The target is a MerR family transcriptional regulator from Chloroflexota.

Target sequence: MTNVSQHEPVFQISVVSRMVGIHQQTIRSYERVGLLRPARSRGNTRLFSYVDVEQLRQVVRLVNDLGINLAGVEVILRLSREIAALQGELAETRRELDAARAPRDGRQGGGGNE

Starting binder sequence: DPYKILAASGKYYLYSFRDKDGKLWYAVTRPDGDDDDDDDDDDNANNYIYDADEVDLDEILYKYFNQ

Co-folded model of the target and the binder:
């Protein structure tokens, strides 16, 4: 069995349409307004990664289940990216803080490269 | 598992996927593609998509990977 990265563009638009259950023209409209950014093959064919498909599922759920218009969906996705970025910065800051507060058990010569 | 890559060559990927209802399909993608499906009036090229209940996977493998 071959596994590929969730970021590898694999799926053509017709496959994505079946996976999610929406028409291809709807997917194109979401791309046009910036909610999706699939890769293009050398021949200019749209290829979606699994991450792209999962973002599309989220867009569809927000529109169909929650009744949010596309402008609202765009704001939600943007805020979600900002939250993820802030969470990443927080995690890095916590690691740096933990390293600064750790006892000096990892250093043996008082700072020389030994 | 939402999809599995079943075979790959320099010209094609063959994979399985499940649609929104859980039905299994096979698909072939040309990752170096010269397919111009953008802005087609149908856009629905069911080209390279196969119903797993109606197709023999060995025939797909022969068509795209043994030649």
């Amino acid at each position: 069995m071959t596994n590929v990265s969730q970021h590898e563009p694999v799926f053509q638009i017709s496959v994505v349409s079946r996976m999610v259950g929406i028409h291809q023209q709807t997917i194109r409209s979401y791309e046009r307004v910036g909610l999706l950014r699939p890769a293009r093959s050398r021949g200019n064919t749209r290829l979606f990664s699994y991450v792209d498909v999962e973002q599309l599922r989220q867009v569809v759920r927000l529109v169909n289940d929650l009744g949010i218009n596309l402008a609202g969906v765009e704001v939600i996705l943007r805020l979600s990216r900002e939250i993820a970025a802030l969470q990443g910065e927080l995690a890095e800051t916590r690691r740096e803080l933990d390293a600064a507060r750790a006892p000096r058990d990892g250093r043996q010569g008082g700072g020389g490269n030994e | 598992d939402p999809y599995k890559i079943l075979a790959a060559s320099g010209k094609y990927y063959l994979y399985s996927f499940r649609d929104k209802d859980g039905k299994l399909w096979y698909a072939v993608t040309r990752p170096d593609g010269d397919d111009d499906d953008d802005d087609d009036d149908d856009d629905n090229a069911n080209n390279y998509i196969y119903d797993a209940d109606e197709v023999d996977l060995d025939e797909i493998l022969y068509k795209y990977f043994n030649q």

All structures and binding effects described here are computed predictions, not measurements.

Trial 1 makes the substitution D32N in the starting binder, and predicted binding is unchanged. This loop residue only grazes the target's Arg42 as either Asp or Asn, so its negative charge seems to contribute little. The starting design remains the current lead.

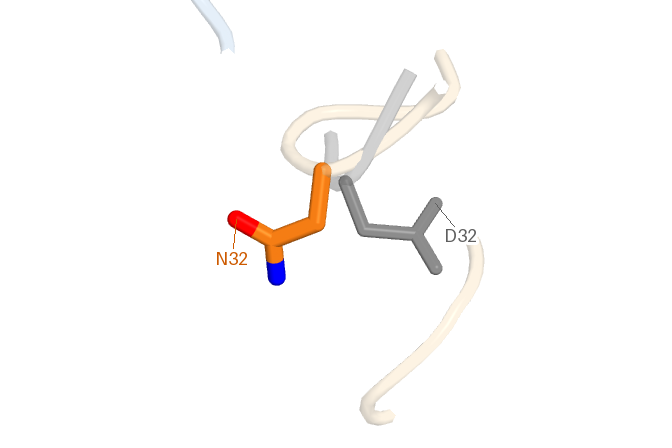
D32N, with the old side chain in gray and the new one in orange; target residues, blue in the close-ups, are too distant to be drawn here. Only one of the repeated predictions is pictured each time, with dashes for its possible hydrogen bonds; the text goes by what most predictions agree on, which may be fewer bonds.

Trial 2 tests F17Y, which is predicted to bind far worse. Phe17, on the binder's second strand, rests against the target's Val15, Arg18 and Met19, whereas the Tyr variant cannot be placed reliably on the target. The added hydroxyl probably finds neither room nor a polar partner in this largely nonpolar contact. Phe17 stays.

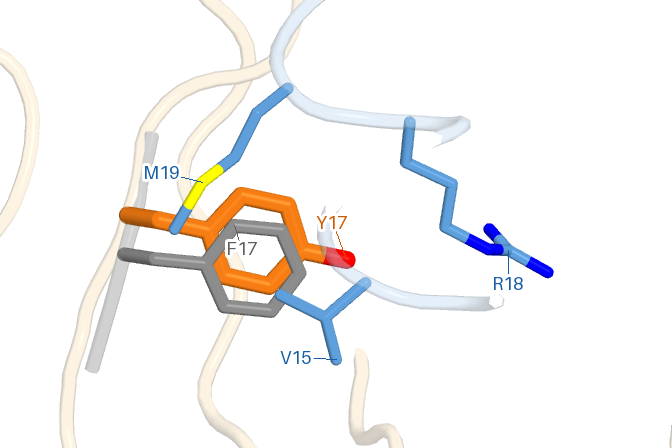
F17Y beside the target's Val15, Arg18 and Met19.

Trial 3 combines Y3L, I5V, V28Q and D43Q, leaving predicted binding about the same. On the binder's first strand, Tyr3 lies against the target's Phe11 and Tyr50, while Leu3 keeps Phe11 and trades Tyr50 for Val4 and Val10. Shortening Ile5 to Val retains the target's Val4 but gives up Thr2. Binder position 28 still only brushes the target's Gln12, and position 43 loses a marginal contact with Gln24.

Elsewhere, the binder's Arg30 gains contact with the target's Gln12, and its Asp34 and Asp36 with Thr45. Binder Pro2 leaves target Tyr50, and binder Thr29 loses its hydrogen bond to the backbone of target Val10. Gains and losses may cancel, and none of the substitutions is kept.

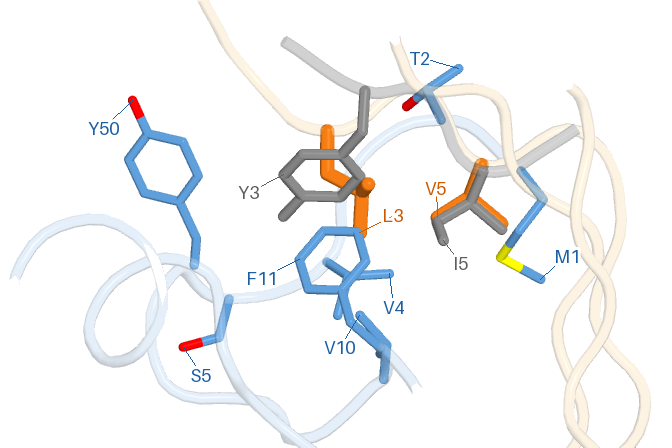
Y3L and I5V, with target residues including Thr2, Val4, Val10, Phe11 and Tyr50.

In trial 4, T29L makes no appreciable difference to predicted binding. Thr29, on the binder's third strand, hydrogen-bonds to the backbone of the target's Val10, while Leu29 instead leans on the target's Gln12 and Leu47. The binder's Tyr15 switches from packing against Val10 to bonding with its backbone, which may make up for the missing hydroxyl. The current lead keeps Thr29.

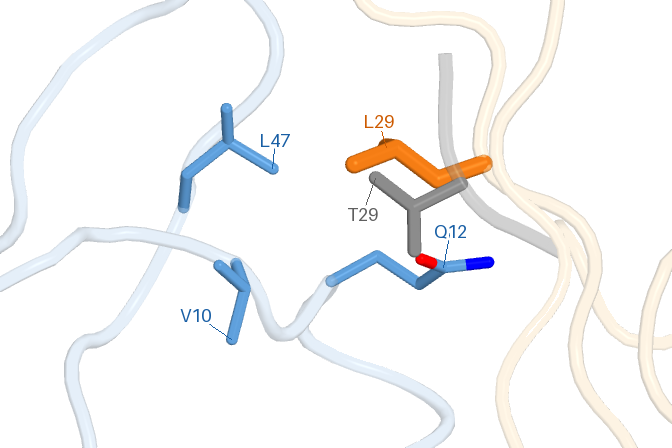
T29L with the target's Val10, Gln12 and Leu47.

Trial 5 introduces A27L and gives a much poorer predicted binder. Ala27, on the binder's third strand, lightly touches the target's Val15, and with Leu there is no dependable model of the complex. A light contact need not mean spare room, and the larger side chain likely crowds the interface. The substitution is dropped.

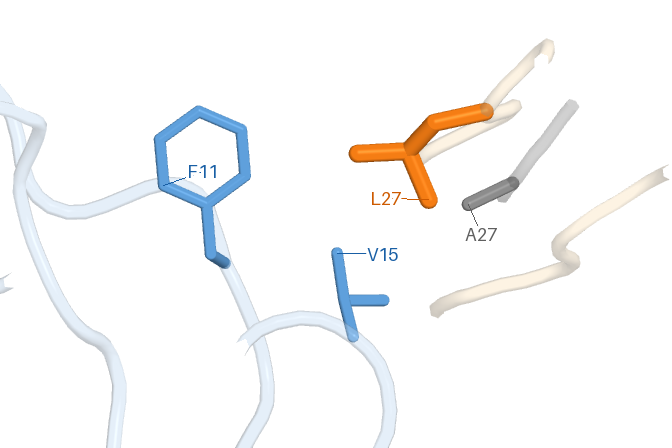
A27L near the target's Phe11 and Val15.

Trial 6 brings together D37P, D38L, D43E and I49R, and predicted binding is greatly reduced. In the current lead's acidic loop, Asp37 contacts the target's Thr45, Asp38 forms a salt bridge with Arg46, and Asp43 skims Gln24. Ile49, on the binder's fourth strand, covers the target's Ser14, Val15 and Arg18. The variant's placement is uncertain. Losing the salt bridge or putting a positive charge beside Arg18 could each be costly, but the effects cannot be separated, and the whole set is discarded.

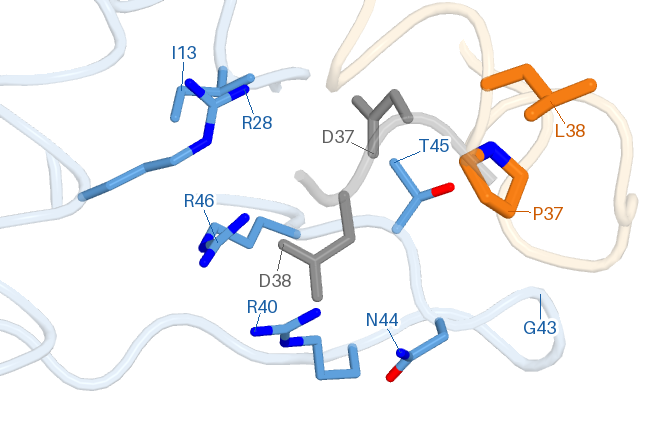
D37P and D38L, with target residues including Arg28, Asn44, Thr45 and Arg46.

With D37H in trial 7, the design is predicted to bind about as well as the current lead. The binder's Asp37 sits against the target's Thr45, while His37 makes only glancing contact with Gly43 and Asn44. The original contact appears dispensable, but His brings no predicted benefit and is not adopted.

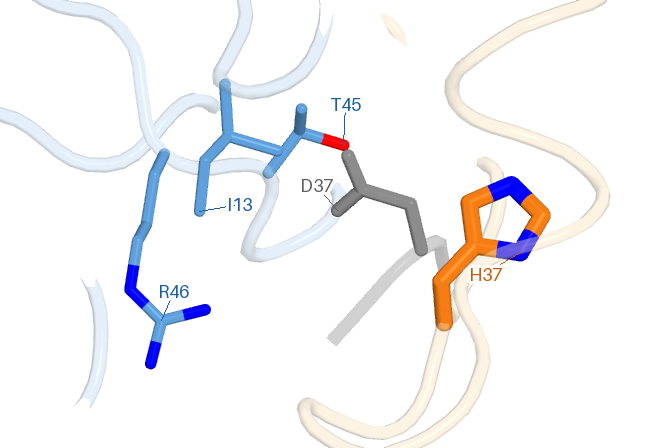
D37H with the target's Ile13, Thr45 and Arg46.

Trial 8, D19H, is predicted to impair binding severely. Asp19, on the binder's second strand, lies against the target's Arg18, and the His variant has no convincing bound arrangement. Although the modelled contact is not a salt bridge, a small acidic side chain plausibly suits this positive neighbor better than a bulkier, mostly neutral ring. Asp19 is retained.

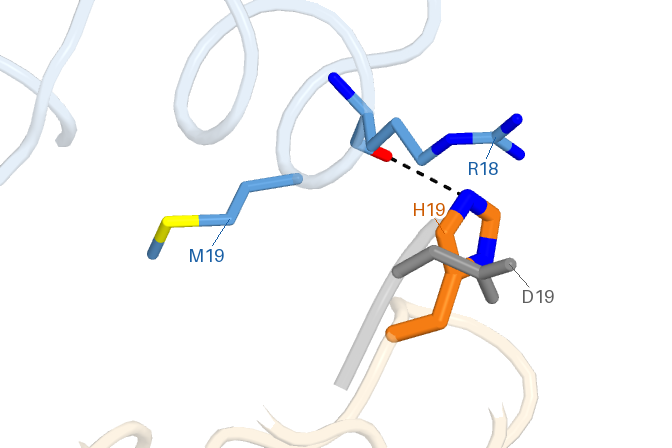
D19H beside the target's Arg18 and Met19.

Trial 9 makes D1P, and the result is expected to be a stronger binder. Neither Asp nor Pro at the binder's N terminus holds a lasting contact with the target, so the contacts do not explain the gain. The D1P variant becomes the current lead.

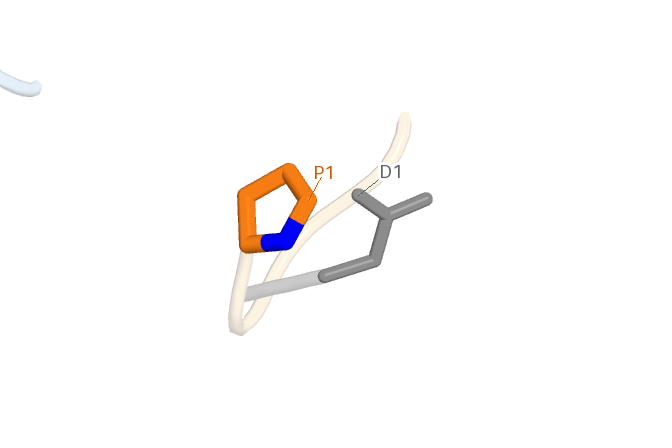
D1P, with no target residue near enough to be drawn.

In trial 10, Y3F is predicted to bind worse. Both rings lie against the target's Phe11 and Tyr50, and the only other change is that the binder's Thr29 moves its packing from the target's Leu47 to Gln12. The hydroxyl seems useful when this position is aromatic, though the contacts do not show why. Tyr3 stays in the binder.

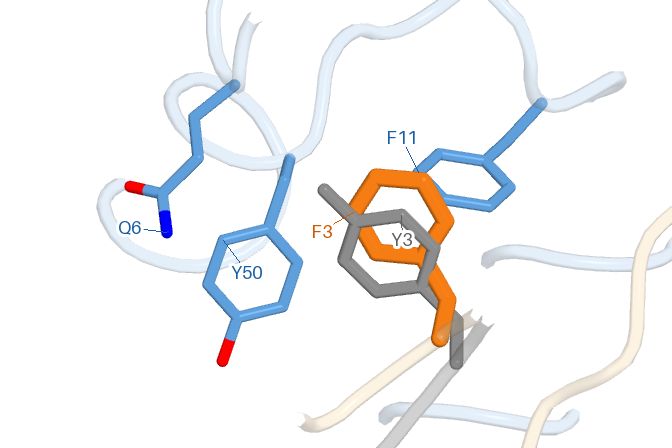
Y3F with the target's Gln6, Phe11 and Tyr50.

Trial 11 applies P2D, G33P, D42E and N47L, which together are predicted to improve binding. The binder shifts on the target. Where Pro2 lay against the target's Tyr50, Asp2 forms a salt bridge with Arg57. Binder positions 42 and 47 previously had no stable contacts. Now Glu42 hydrogen-bonds to the target's Asn44 and, through its backbone, to Thr45, while Leu47 on the fourth strand settles against the target's Gln12 and Val15. Pro33 gives up the faint contacts that Gly33 made around the target's Gly43.

The binder's Asp43 also moves in, gaining a salt bridge with the target's Arg28, contact with Ile13 and a backbone hydrogen bond to Gln12. Binder Thr29 lets go of target Val10 and Leu47, and binder Pro31 of target Ser41. New charge pairing and nonpolar contact probably outweigh these losses, but no single substitution can be credited. All four enter the current lead.

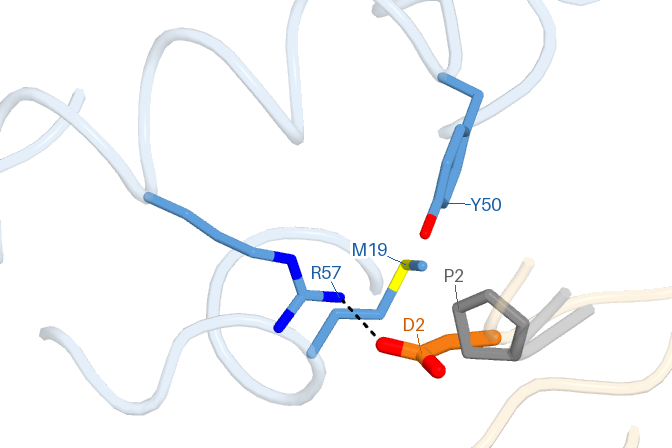
P2D with the target's Met19, Tyr50 and Arg57.

Trial 12 tests K20Y and yields a better predicted binder. This binder loop position keeps its backbone-to-backbone hydrogen bond with the target's Arg18 and its contact with Gly21, and Tyr also reaches the target's Val20. A broad ring likely covers this patch better than a flexible, charged Lys. Tyr20 is carried forward.

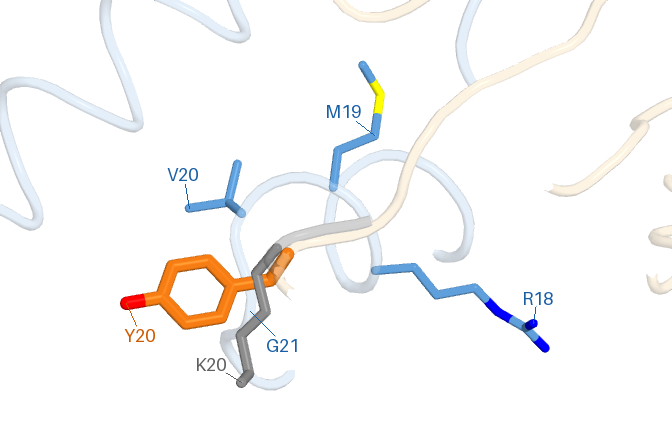
K20Y beside the target's Arg18, Met19, Val20 and Gly21.

Trial 13 makes Y3F in the updated lead, and predicted binding is again reduced. Phe3 preserves the contacts with the target's Phe11 and Tyr50, but the binder's Asp2 loses a hydrogen bond to Tyr50. The hydroxyl may help position the binder's N-terminal segment. It need not be the only solution, since Leu3, packing differently and accompanied by other substitutions, is tolerated in trial 3. Tyr3 is kept.

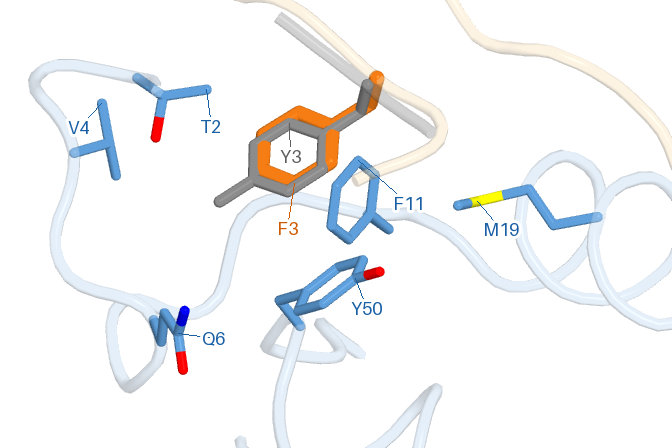
Y3F among target residues including Val4, Gln6, Phe11 and Tyr50.

The D43A variant of trial 14 is expected to be a much weaker binder. In the current lead, Asp43 forms salt bridges with the target's Arg28 and Arg46, nestles against Ile13 and Arg46, and hydrogen-bonds to the Arg46 backbone, while its own backbone bonds to Gln12. Ala43 merely grazes Gln12.

The binder also shifts, breaking hydrogen bonds from its Glu42 to target Thr45 and from its Asn44 to the backbone of target Ser14. Binder Thr29 gains a bond to Gln12 and binder Lys11 moves away from target Arg42, evidently without compensating. The carboxylate appears to anchor the loop in the arrangement reached in trial 11. Before that it is peripheral, which fits the tolerance of Gln43 in trial 3. Asp43 stays.

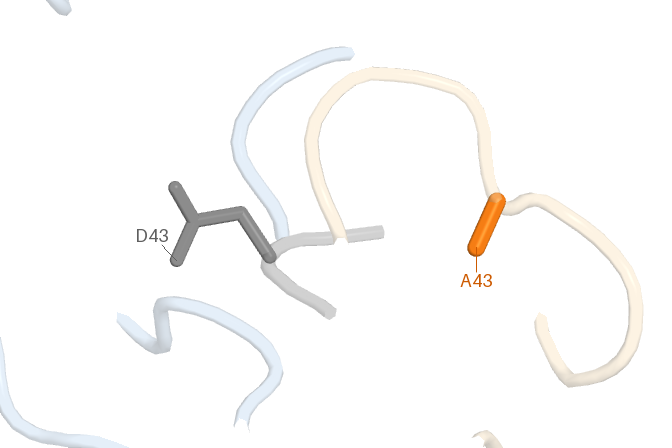
D43A, with the old binder overlaid on the new pose and no target residue close enough to be drawn.

Trial 15, T29S, leaves predicted binding essentially unchanged. The binder's Thr29 now only skims the target's Gln12, and Ser29 is similarly marginal against Val10 and Gln12, while binder Pro31 picks up contact with target Leu47. Together with trial 4, this suggests a permissive position. The current lead stands.

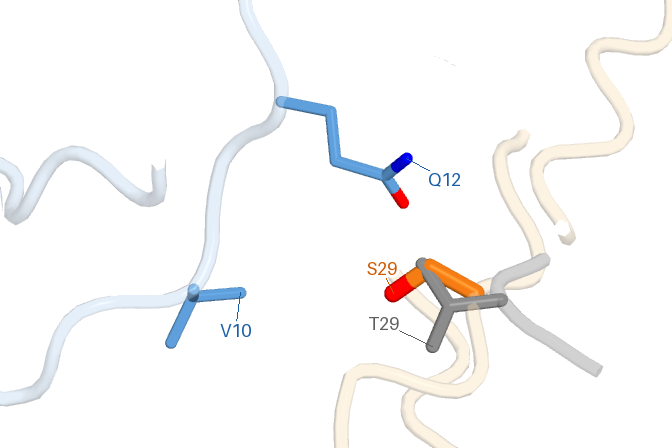
T29S near the target's Val10 and Gln12.

Trial 16 introduces D41P, which is predicted to bind much worse. Asp41, in the binder's acidic loop, forms a salt bridge with the target's Arg28, whereas Pro41 has no persistent contact. Binder Asp2 also loses its hydrogen bond to target Tyr50, although Thr29 gains one to target Gln12 and Lys11 leaves target Arg42. The lost charge pair is a likely cause, and proline's restricted backbone may add to it. The substitution is rejected.

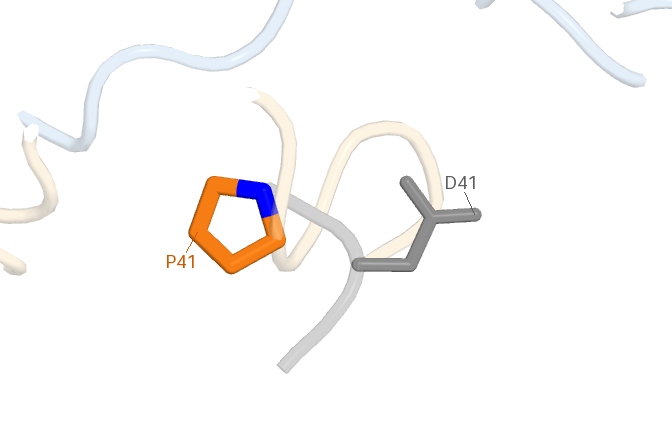
D41P, with the old binder superimposed on the new pose and no target residue within drawing distance.

In trial 17, K11W gives a poorer predicted binder. Lys11, in a binder loop, sits close to the like-charged Arg42 of the target, and Trp11 makes no consistent contact. Removing that repulsion might be expected to help, so the contacts do not account for the result. Lys11 remains.

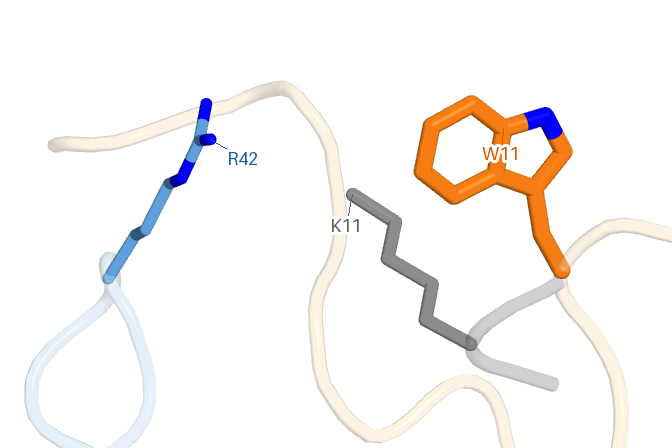
K11W with the target's Arg42.

Trial 18 makes I60L, and predicted binding holds level. The position lies in the binder's helix, where neither side chain engages the target, so a conservative exchange plausibly matters little. The current lead keeps Ile60.

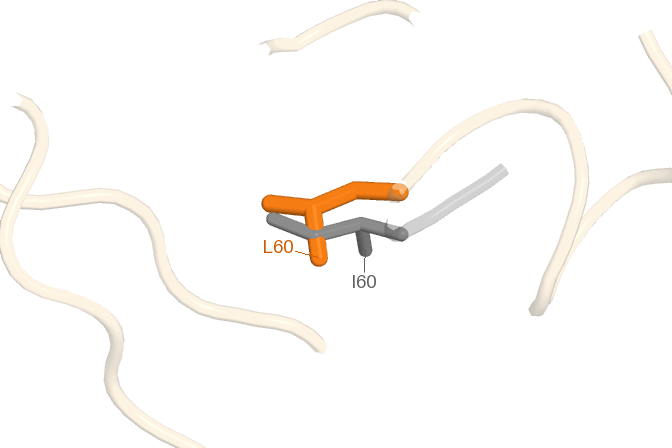
I60L, with no target residue close enough to appear.

Trial 19 tests D43P, which is predicted to impair binding. Pro43 retains none of the contacts that Asp43 makes with the target's Gln12, Ile13, Arg28 and Arg46. The binder shifts with the same side effects as in trial 14, including loss of the neighboring hydrogen bonds to the target's Thr45 and Ser14 backbone. This again points to the carboxylate as an anchor, although the contacts do not explain why Pro costs less than Ala. Asp43 is retained.

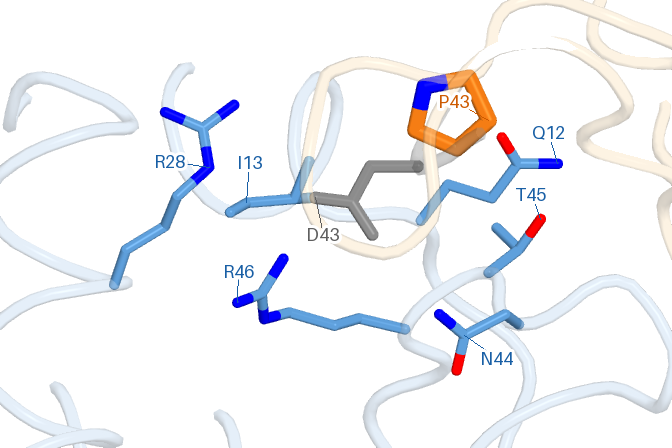
D43P with the target's Gln12, Ile13, Arg28, Asn44, Thr45 and Arg46.

The best design overall is the one from trial 12, carrying D1P, P2D, K20Y, G33P, D42E and N47L. It is predicted to bind far better than the starting design, and its interface is modelled with confidence.

Final binder sequence: PDYKILAASGKYYLYSFRDYDGKLWYAVTRPDPDDDDDDDDEDNANLYIYDADEVDLDEILYKYFNQ

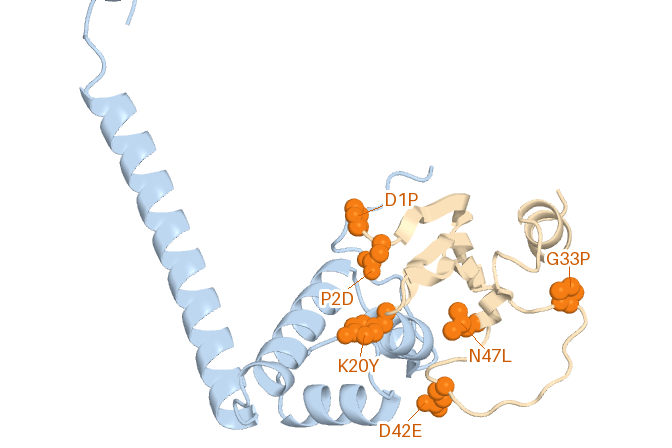
The whole final complex, with the target in pale blue, the binder in pale orange and the side chains that differ from the start as orange spheres.

Against this target, the predictions favor a closely fitting, mostly nonpolar strand surface over the target's Val10, Phe11, Val15, Arg18 and Met19, supplied by the binder's Tyr15, Phe17, Leu47 and Ile49. Around it, they favor a small residue at binder position 27, Asp19 beside the target's Arg18, and Tyr20 over the target's Val20 and Gly21. At the binder's N terminus, Pro1 is preferred to Asp, and Tyr3 is preferred to Phe against the target's Phe11 and Tyr50.

The predictions also favor acidic side chains facing the target's arginines, above all binder Asp41 at Arg28 and binder Asp43 between Arg28 and Arg46, supported by hydrogen bonds from the binder's Glu42 and Asn44. Binder Asp2 pairs with the target's Arg57, though its benefit, like those of Pro33, Glu42 and Leu47, is seen only as part of a group.

Binder positions 29, 32, 37 and 60 tolerate the single substitutions tried, with no predicted gain. The changes to avoid, according to the predictions, are adding a hydroxyl to Phe17, removing the one on Tyr3, placing Leu at 27, His at 19 or Trp at 11, and taking the carboxylate from position 41 or 43 once the loop is seated against the target's arginines.